A phenylalanine on an exposed β-strand lies at the heart of this site on a cupin domain-containing protein from Pseudomonas. The binder is a 65-residue minibinder.

Target sequence: MKICSGQIRFDRLKRVEGEPAYFYRHVMKTSADKNLMVLRTSPLFTSPDKAPVNKGHQAKEFVYVLSGAVGVLWCNKVGERREDVLAVGDSIFIDAWVPHAFYALESGSQILAVDYT

Starting binder: SEEEESSVLIIRRNRDASSSSSPKYTVEFYGSDSDTVSTSFSFDKFKKRYPDMFKLIIRILPILD

Predicted complex (target, then binder):
């Protein structure tokens, strides 16, 4: 995958442990800020019990709910699982290396994920 | 530094339209095992700790709203 200056669009299905987890549209990275990536994302899991929590990543993450509603899961530093619900217009900042996951509470829910390293 | 503490900040649209003195957003901060903290000055603390992310959010959020 090559990311160039300006906008690069593609659709990508992300699998976690073999299961479809996220559908990405409109991946963007710009030469004006090499540390910035923007994803329009549809979470594909629909319940907290099945949503796979990642291991965290270097990028700080800002997520805005574009449509519908999503659940968000994260793990604090002692490994305790935290949960919340975000409706359209709500957003969440997740610091680097905080494990997290999103799942859809409504069909067609979409989030904008902005990753900054 | 602050790397051993996880930080999550939730920004909710304030839906209480009956109070003009209420902030447009409410903010909930989650540290490693701390309770939710909500304040009208949450962006001042966030700006100090995450200045680059703060600049990005203030440019993006008005466009999305």
């Amino acid at each position: 995958m090559k990311i160039c200056s300006g906008q690069i669009r593609f659709d990508r299905l992300k699998r976690v442990e073999g299961e479809p987890a996220y559908f990405y549209r409109h991946v963007m990275k710009t030469s004006a800020d090499k540390n910035l990536m923007v994803l329009r994302t549809s979470p594909l899991f629909t319940s907290p019990d099945k949503a796979p929590v990642n291991k965290g990543h270097q990028a700080k993450e800002f997520v805005y709910v574009l449509s519908g509603a999503v659940g968000v899961l994260w793990c604090n530093k002692v490994g305790e699982r935290r949960e919340d619900v975000l409706a359209v217009g709500d957003s969440i900042f997740i610091d680097a290396w905080v494990p997290h996951a999103f799942y859809a509470l409504e069909s067609g829910s979409q989030i904008l994920a902005v990753d900054y390293t | 530094s602050e790397e051993e503490e996880s930080s999550v900040l939730i920004i909710r649209r304030n839906r209480d339209a009956s109070s003009s003195s209420s902030p447009k957003y409410t903010v909930e901060f989650y540290g490693s095992d701390s309770d939710t903290v909500s304040t009208s000055f949450s962006f001042d603390k966030f700006k100090k700790r995450y200045p680059d992310m703060f600049k990005l959010i203030i440019r993006i959020l008005p466009i999305l709203d």

All structures and binding effects here are computed predictions, not experimental measurements.

The binder's first strand pairs with the target strand carrying S91 and F93. Its first helix also touches target F93, while its second helix covers target F62, Y64, L112, V114 and Y116. Each trial makes one or more swaps in the working design, the best binder so far.

Q: Does S32→L confer improved recognition of the target?

A: No; predicted recognition is about the same. In a binder loop, S32 makes a backbone hydrogen bond to target N76 and rests against K77. Leucine keeps neither contact, which suggests they contribute little. The starting binder remains the working design.

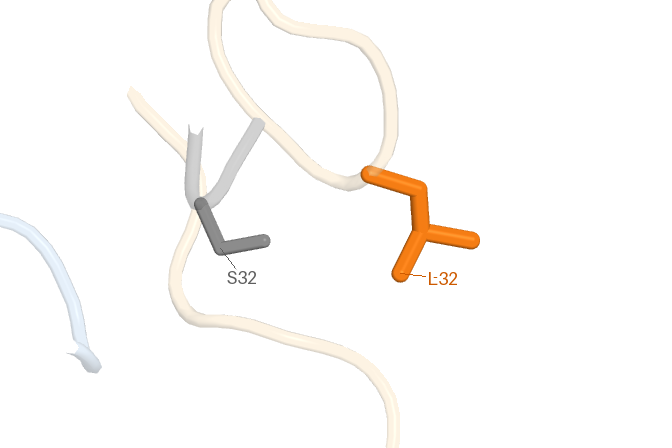
S32→L, with the old binder laid onto the new pose; old side chains are gray, new ones orange and target residues blue, though none is near enough to draw here. Throughout, dashed lines are the polar contacts of just the one model drawn; the text goes by what most predictions agree on, which may be fewer bonds.

Q: Do E4→D and D52→K together damage binding?

A: They don't; modelled binding is stable. Binder loop residue 4 only grazes target K77 with either acid, and residue 52 in the second helix leans on target Y116 with either charge. Neither swap is kept.

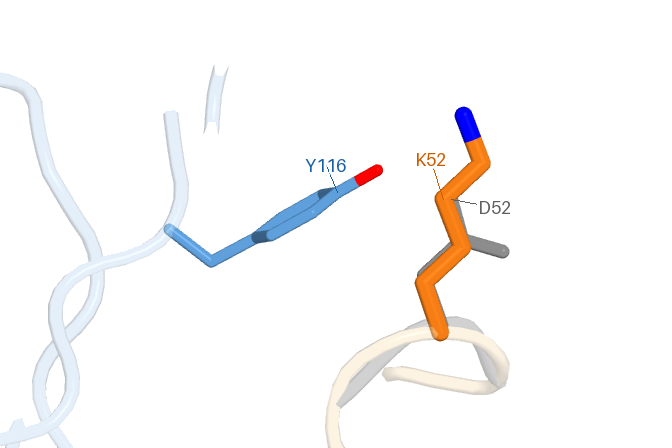
D52→K beside target Y116.

Q: Could you tell me whether the E4→V variant loses or gains affinity?

A: Neither gain nor loss is predicted. The glutamate merely brushes target K77, so there seems little to lose, and valine finds no lasting partner. E4 stays.

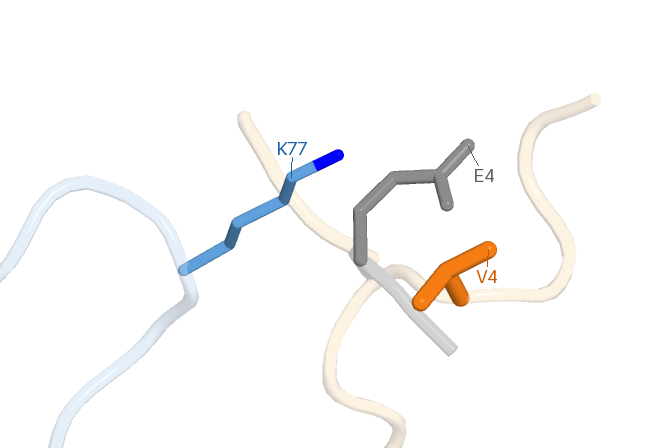
E4→V with target K77.

Q: Does S7→P improve recognition of the target?

A: Yes, predicted recognition improves. Just before the binder's first strand, serine and proline both make a backbone hydrogen bond with target D95. Proline restricts the backbone and may hold it ready for pairing. Elsewhere, binder D52 gains a salt bridge to target K60. P7 joins the working design.

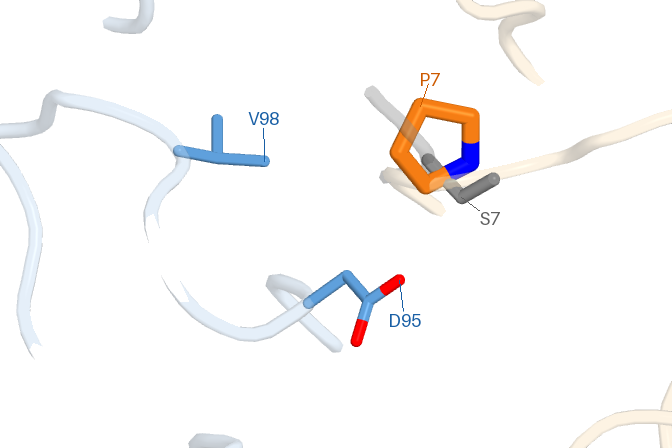
S7→P with target D95 and V98.

Q: Can you assess whether S42→A with R49→Q damages binding?

A: It doesn't; computed binding improves. Both positions lie in the binder's first helix, without steady target contact before or after, so the effect appears indirect and cannot be assigned to either swap.

The binder's N-terminal loop now engages: E4 pairs backbones with target K77, E5 forms a salt bridge with target R82, and S6 hydrogen-bonds to the backbone of target C75. These gains may outweigh binder S32 releasing target K77 and binder D52 losing its salt bridge. Both swaps are carried forward.

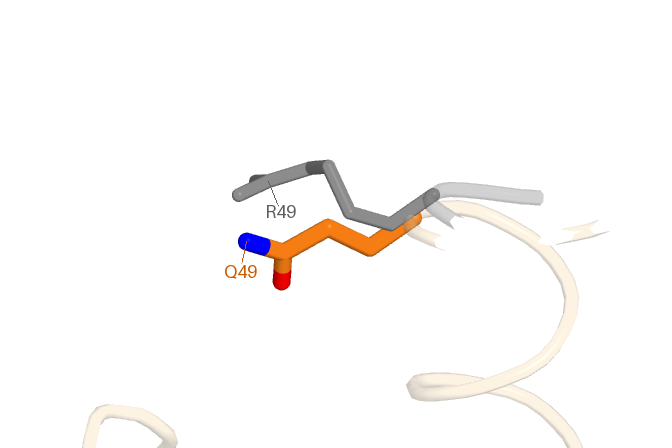
R49→Q, with no target residue near enough to draw.

Q: With E4→D and E5→K, does the binder lose or gain affinity?

A: It loses predicted affinity. Binder residue 4 gives up its backbone bond to target K77, and residue 5 its salt bridge to target R82. A lysine would be repelled by that arginine, a plausible cause, though this trial cannot separate the swaps. Both are dropped.

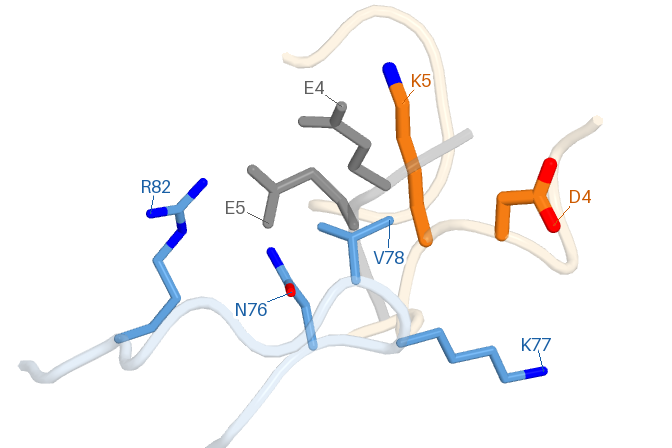
E4→D and E5→K with target N76, K77, V78 and R82.

Q: Do R12→S and F46→M confer improved recognition?

A: No, predicted recognition worsens greatly. On the binder's first strand, R12 forms a salt bridge with target D84, bonds to the backbone of V85 and lies against D90. Short, uncharged serine only skims D90. In the first helix, methionine still covers target F93.

The binder's N-terminal loop also loses its bonds, while its second helix adds some packing. Removing arginine from an acidic patch seems the likelier cause, but neither swap is tested alone, and neither is kept.

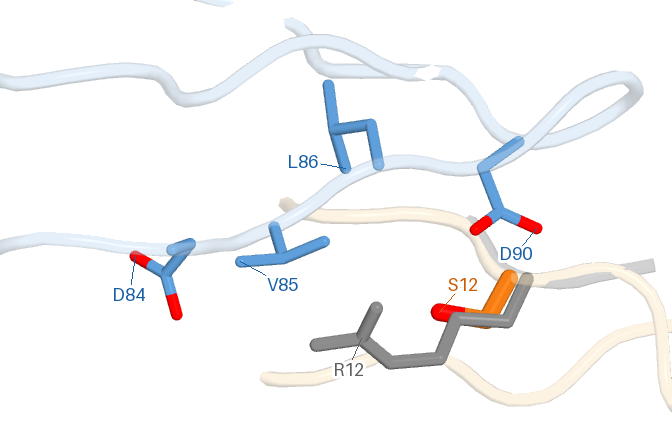
R12→S with target D84, V85, L86 and D90.

Q: Does E5→K alone damage binding?

A: It does; modelled binding suffers. The salt bridge to target R82 disappears, as do the bonds from binder E4 and S6 to the target backbone. This charge reversal is thus harmful without E4→D, perhaps because the bridge anchors the whole loop. E5 stays.

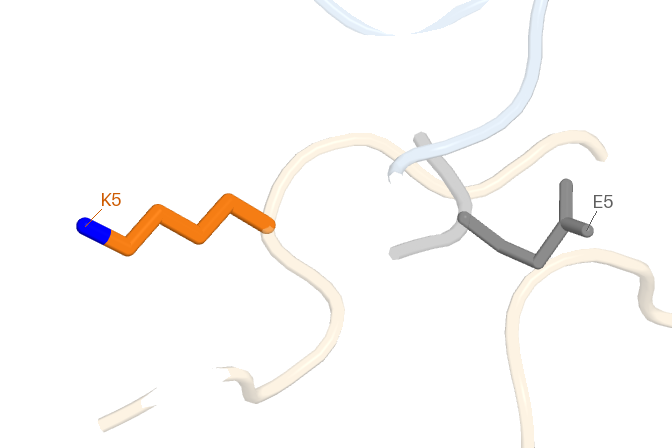
E5→K, with the old binder laid onto the new pose and no target residue close enough to show.

Q: Would you tell me whether F46→W loses or gains affinity relative to the working design?

A: It loses affinity in the prediction. Either ring reaches from the binder's first helix to target F93. New contacts appear along the binder's strands, including a salt bridge from R12 to target D90, but the N-terminal loop's bonds are lost. The bulkier ring may shift how the binder sits. F46 is retained.

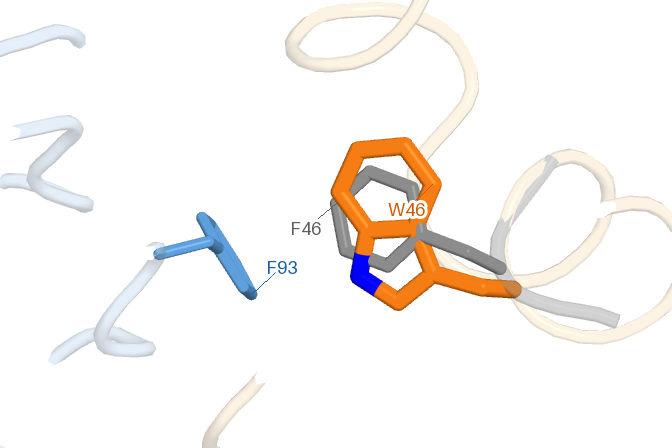
F46→W beside target F93.

Q: Does D65→M improve recognition of the target?

A: No; computed recognition is essentially unaffected. The binder's last residue trades a hydrogen bond to target Y64 for a glancing touch, while binder L61 gains packing on target F62. A bond at a chain end may be worth little when water competes for it. The swap is not kept.

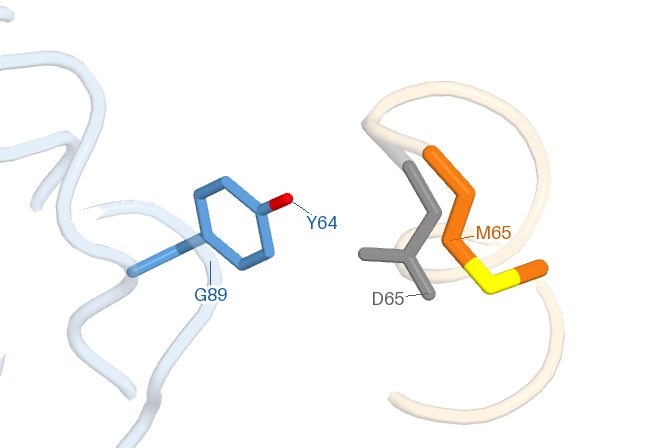
D65→M with target Y64 and G89.

Q: Does D52→K on its own damage binding?

A: It doesn't; predicted binding is stable. This time the lysine in the binder's second helix loses the aspartate's contact with target Y116, suggesting that the contact is dispensable. The working design is unchanged.

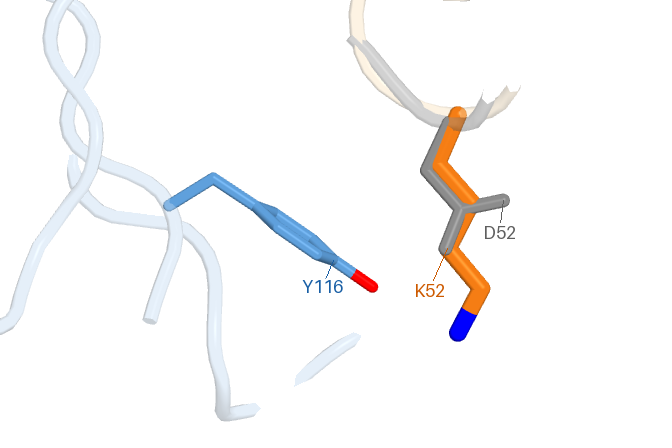
D52→K with target Y116.

Q: Does the variant with S6→G and I10→T lose or gain affinity?

A: It loses a great deal of predicted affinity. On the binder's first strand, I10 nestles against target W74, D84 and I92, whereas the smaller, polar threonine reaches only I92. In the binder's loop, glycine loses the serine's bond to target C75, and E4 releases the backbone of target K77. Poorer packing, a floppier loop or both could be responsible. Both swaps are discarded.

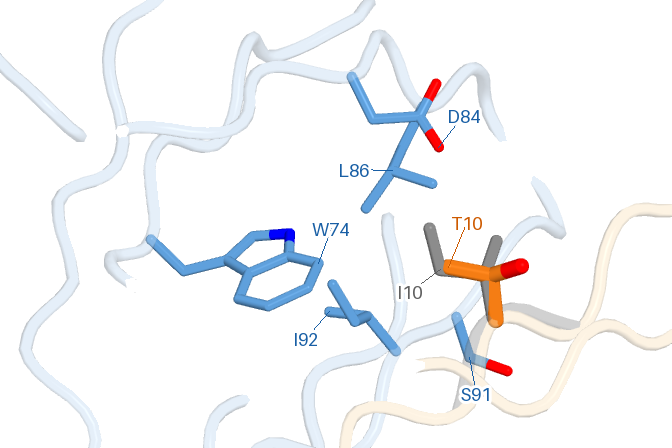
I10→T with target W74, D84, L86, S91 and I92.

Q: Does L64→M confer improved recognition?

A: No; modelled recognition is much the same. At the end of the binder's second helix, methionine sits against target Y64 and L112 as leucine does, although a backbone hydrogen bond to Y64 goes. Nonpolar cover may be what matters here. L64 stays.

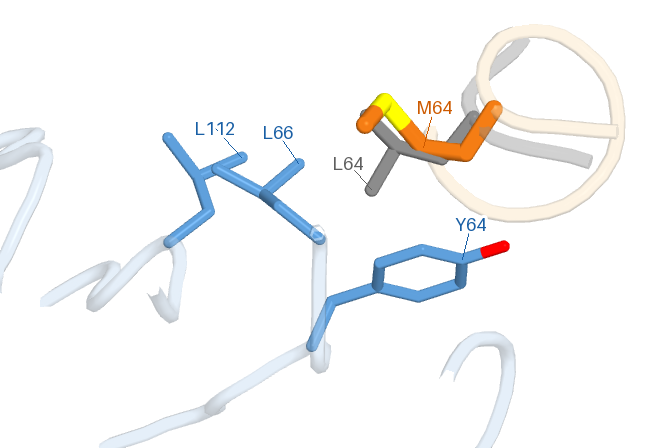
L64→M with target Y64, L66 and L112.

Q: Can you assess whether L56→F damages binding?

A: It doesn't; binding is expected to hold steady. In the working design's second helix, L56 only grazes target L36, V114 and Y116. Phenylalanine settles against target F62 and V114, and binder I60 also reaches F62, but binder M53 leaves target K60. These changes may cancel out, and the swap is not adopted.

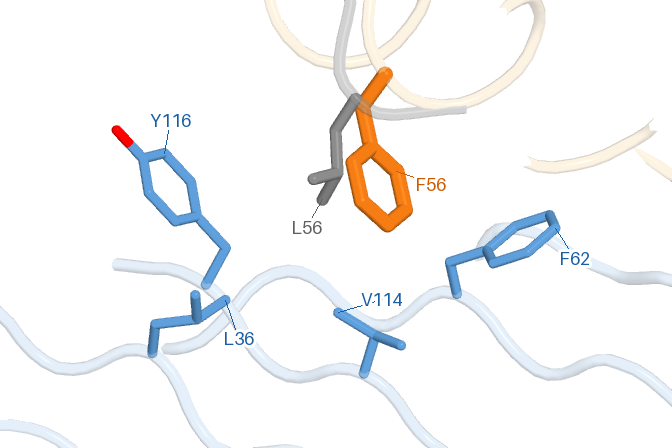
L56→F with target L36, F62, V114 and Y116.

Q: Could you say whether the L9→D variant loses or gains affinity?

A: It loses heavily in predicted affinity, and no bound arrangement can be modelled with confidence. In the binder's first strand, L9 pairs its backbone with target F93 and lays its side chain against that residue. Aspartate is a poor strand former and costly to bury beside an aromatic ring, so it probably undermines both roles. L9 is retained.

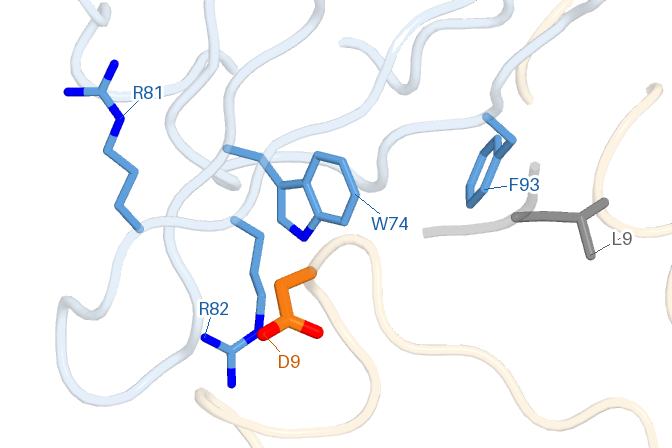
L9→D, with the variant laid onto the earlier design's pose, showing target W74, R81, R82 and F93.

Q: Do R13→E and Y30→K improve recognition of the target?

A: No, predicted recognition worsens. On the binder's first strand, residue 13 keeps its backbone bond to target D90 but stops touching G89. On the second strand, lysine still meets target W74 and adds a salt bridge to D84, yet lies near the positive target R82. The binder's N-terminal loop loses its bonds too. Repulsion may outweigh the new contacts, but the swaps' shares are unknown. Neither is kept.

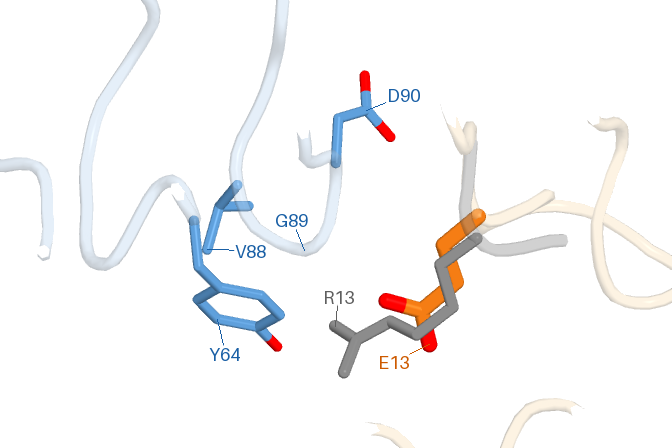
R13→E with target Y64, V88, G89 and D90.

The best design overall carries S7→P, S42→A and R49→Q. It is predicted to bind far better than the starting binder, with a confidently modelled interface.

Final binder: SEEEESPVLIIRRNRDASSSSSPKYTVEFYGSDSDTVSTSFAFDKFKKQYPDMFKLIIRILPILD

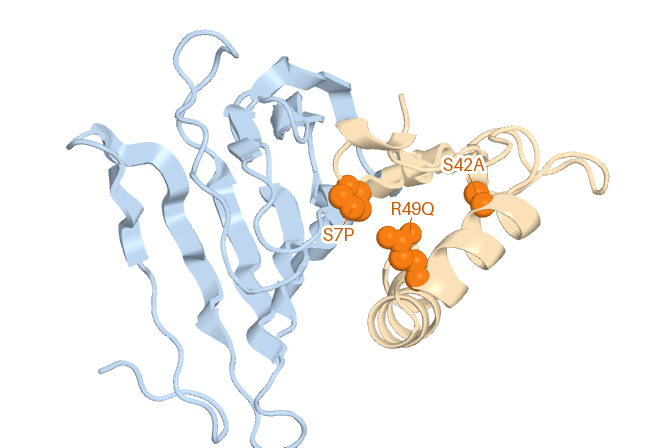
The whole final complex, with the target pale blue, the binder pale orange and side chains that differ from the start as orange spheres.

The predictions favor a binder strand paired with target S91 and F93, with hydrophobic side chains at binder positions 8 to 10 to cover target W74, I92 and F93. They favor arginine at binder position 12, facing target D84 and D90, and proline at 7 leading into the strand. Glutamate at 5 suits target R82 and appears to help its neighbours hold the target backbone. A42 and Q49 help as a pair, without steady contacts of their own.

On the binder's helices, phenylalanine at 46 is preferred to tryptophan, and nonpolar residues cover the target patch around F62, Y64 and V114. Binder positions 32, 52, 56, 64 and 65 tolerate the swaps tried, without predicted benefit.

The predictions argue against aspartate at binder position 9 and lysine at 5. With less certainty, because the swaps come in pairs, they also discourage small polar residues at 10 and 12, and glutamate at 13 combined with lysine at 30.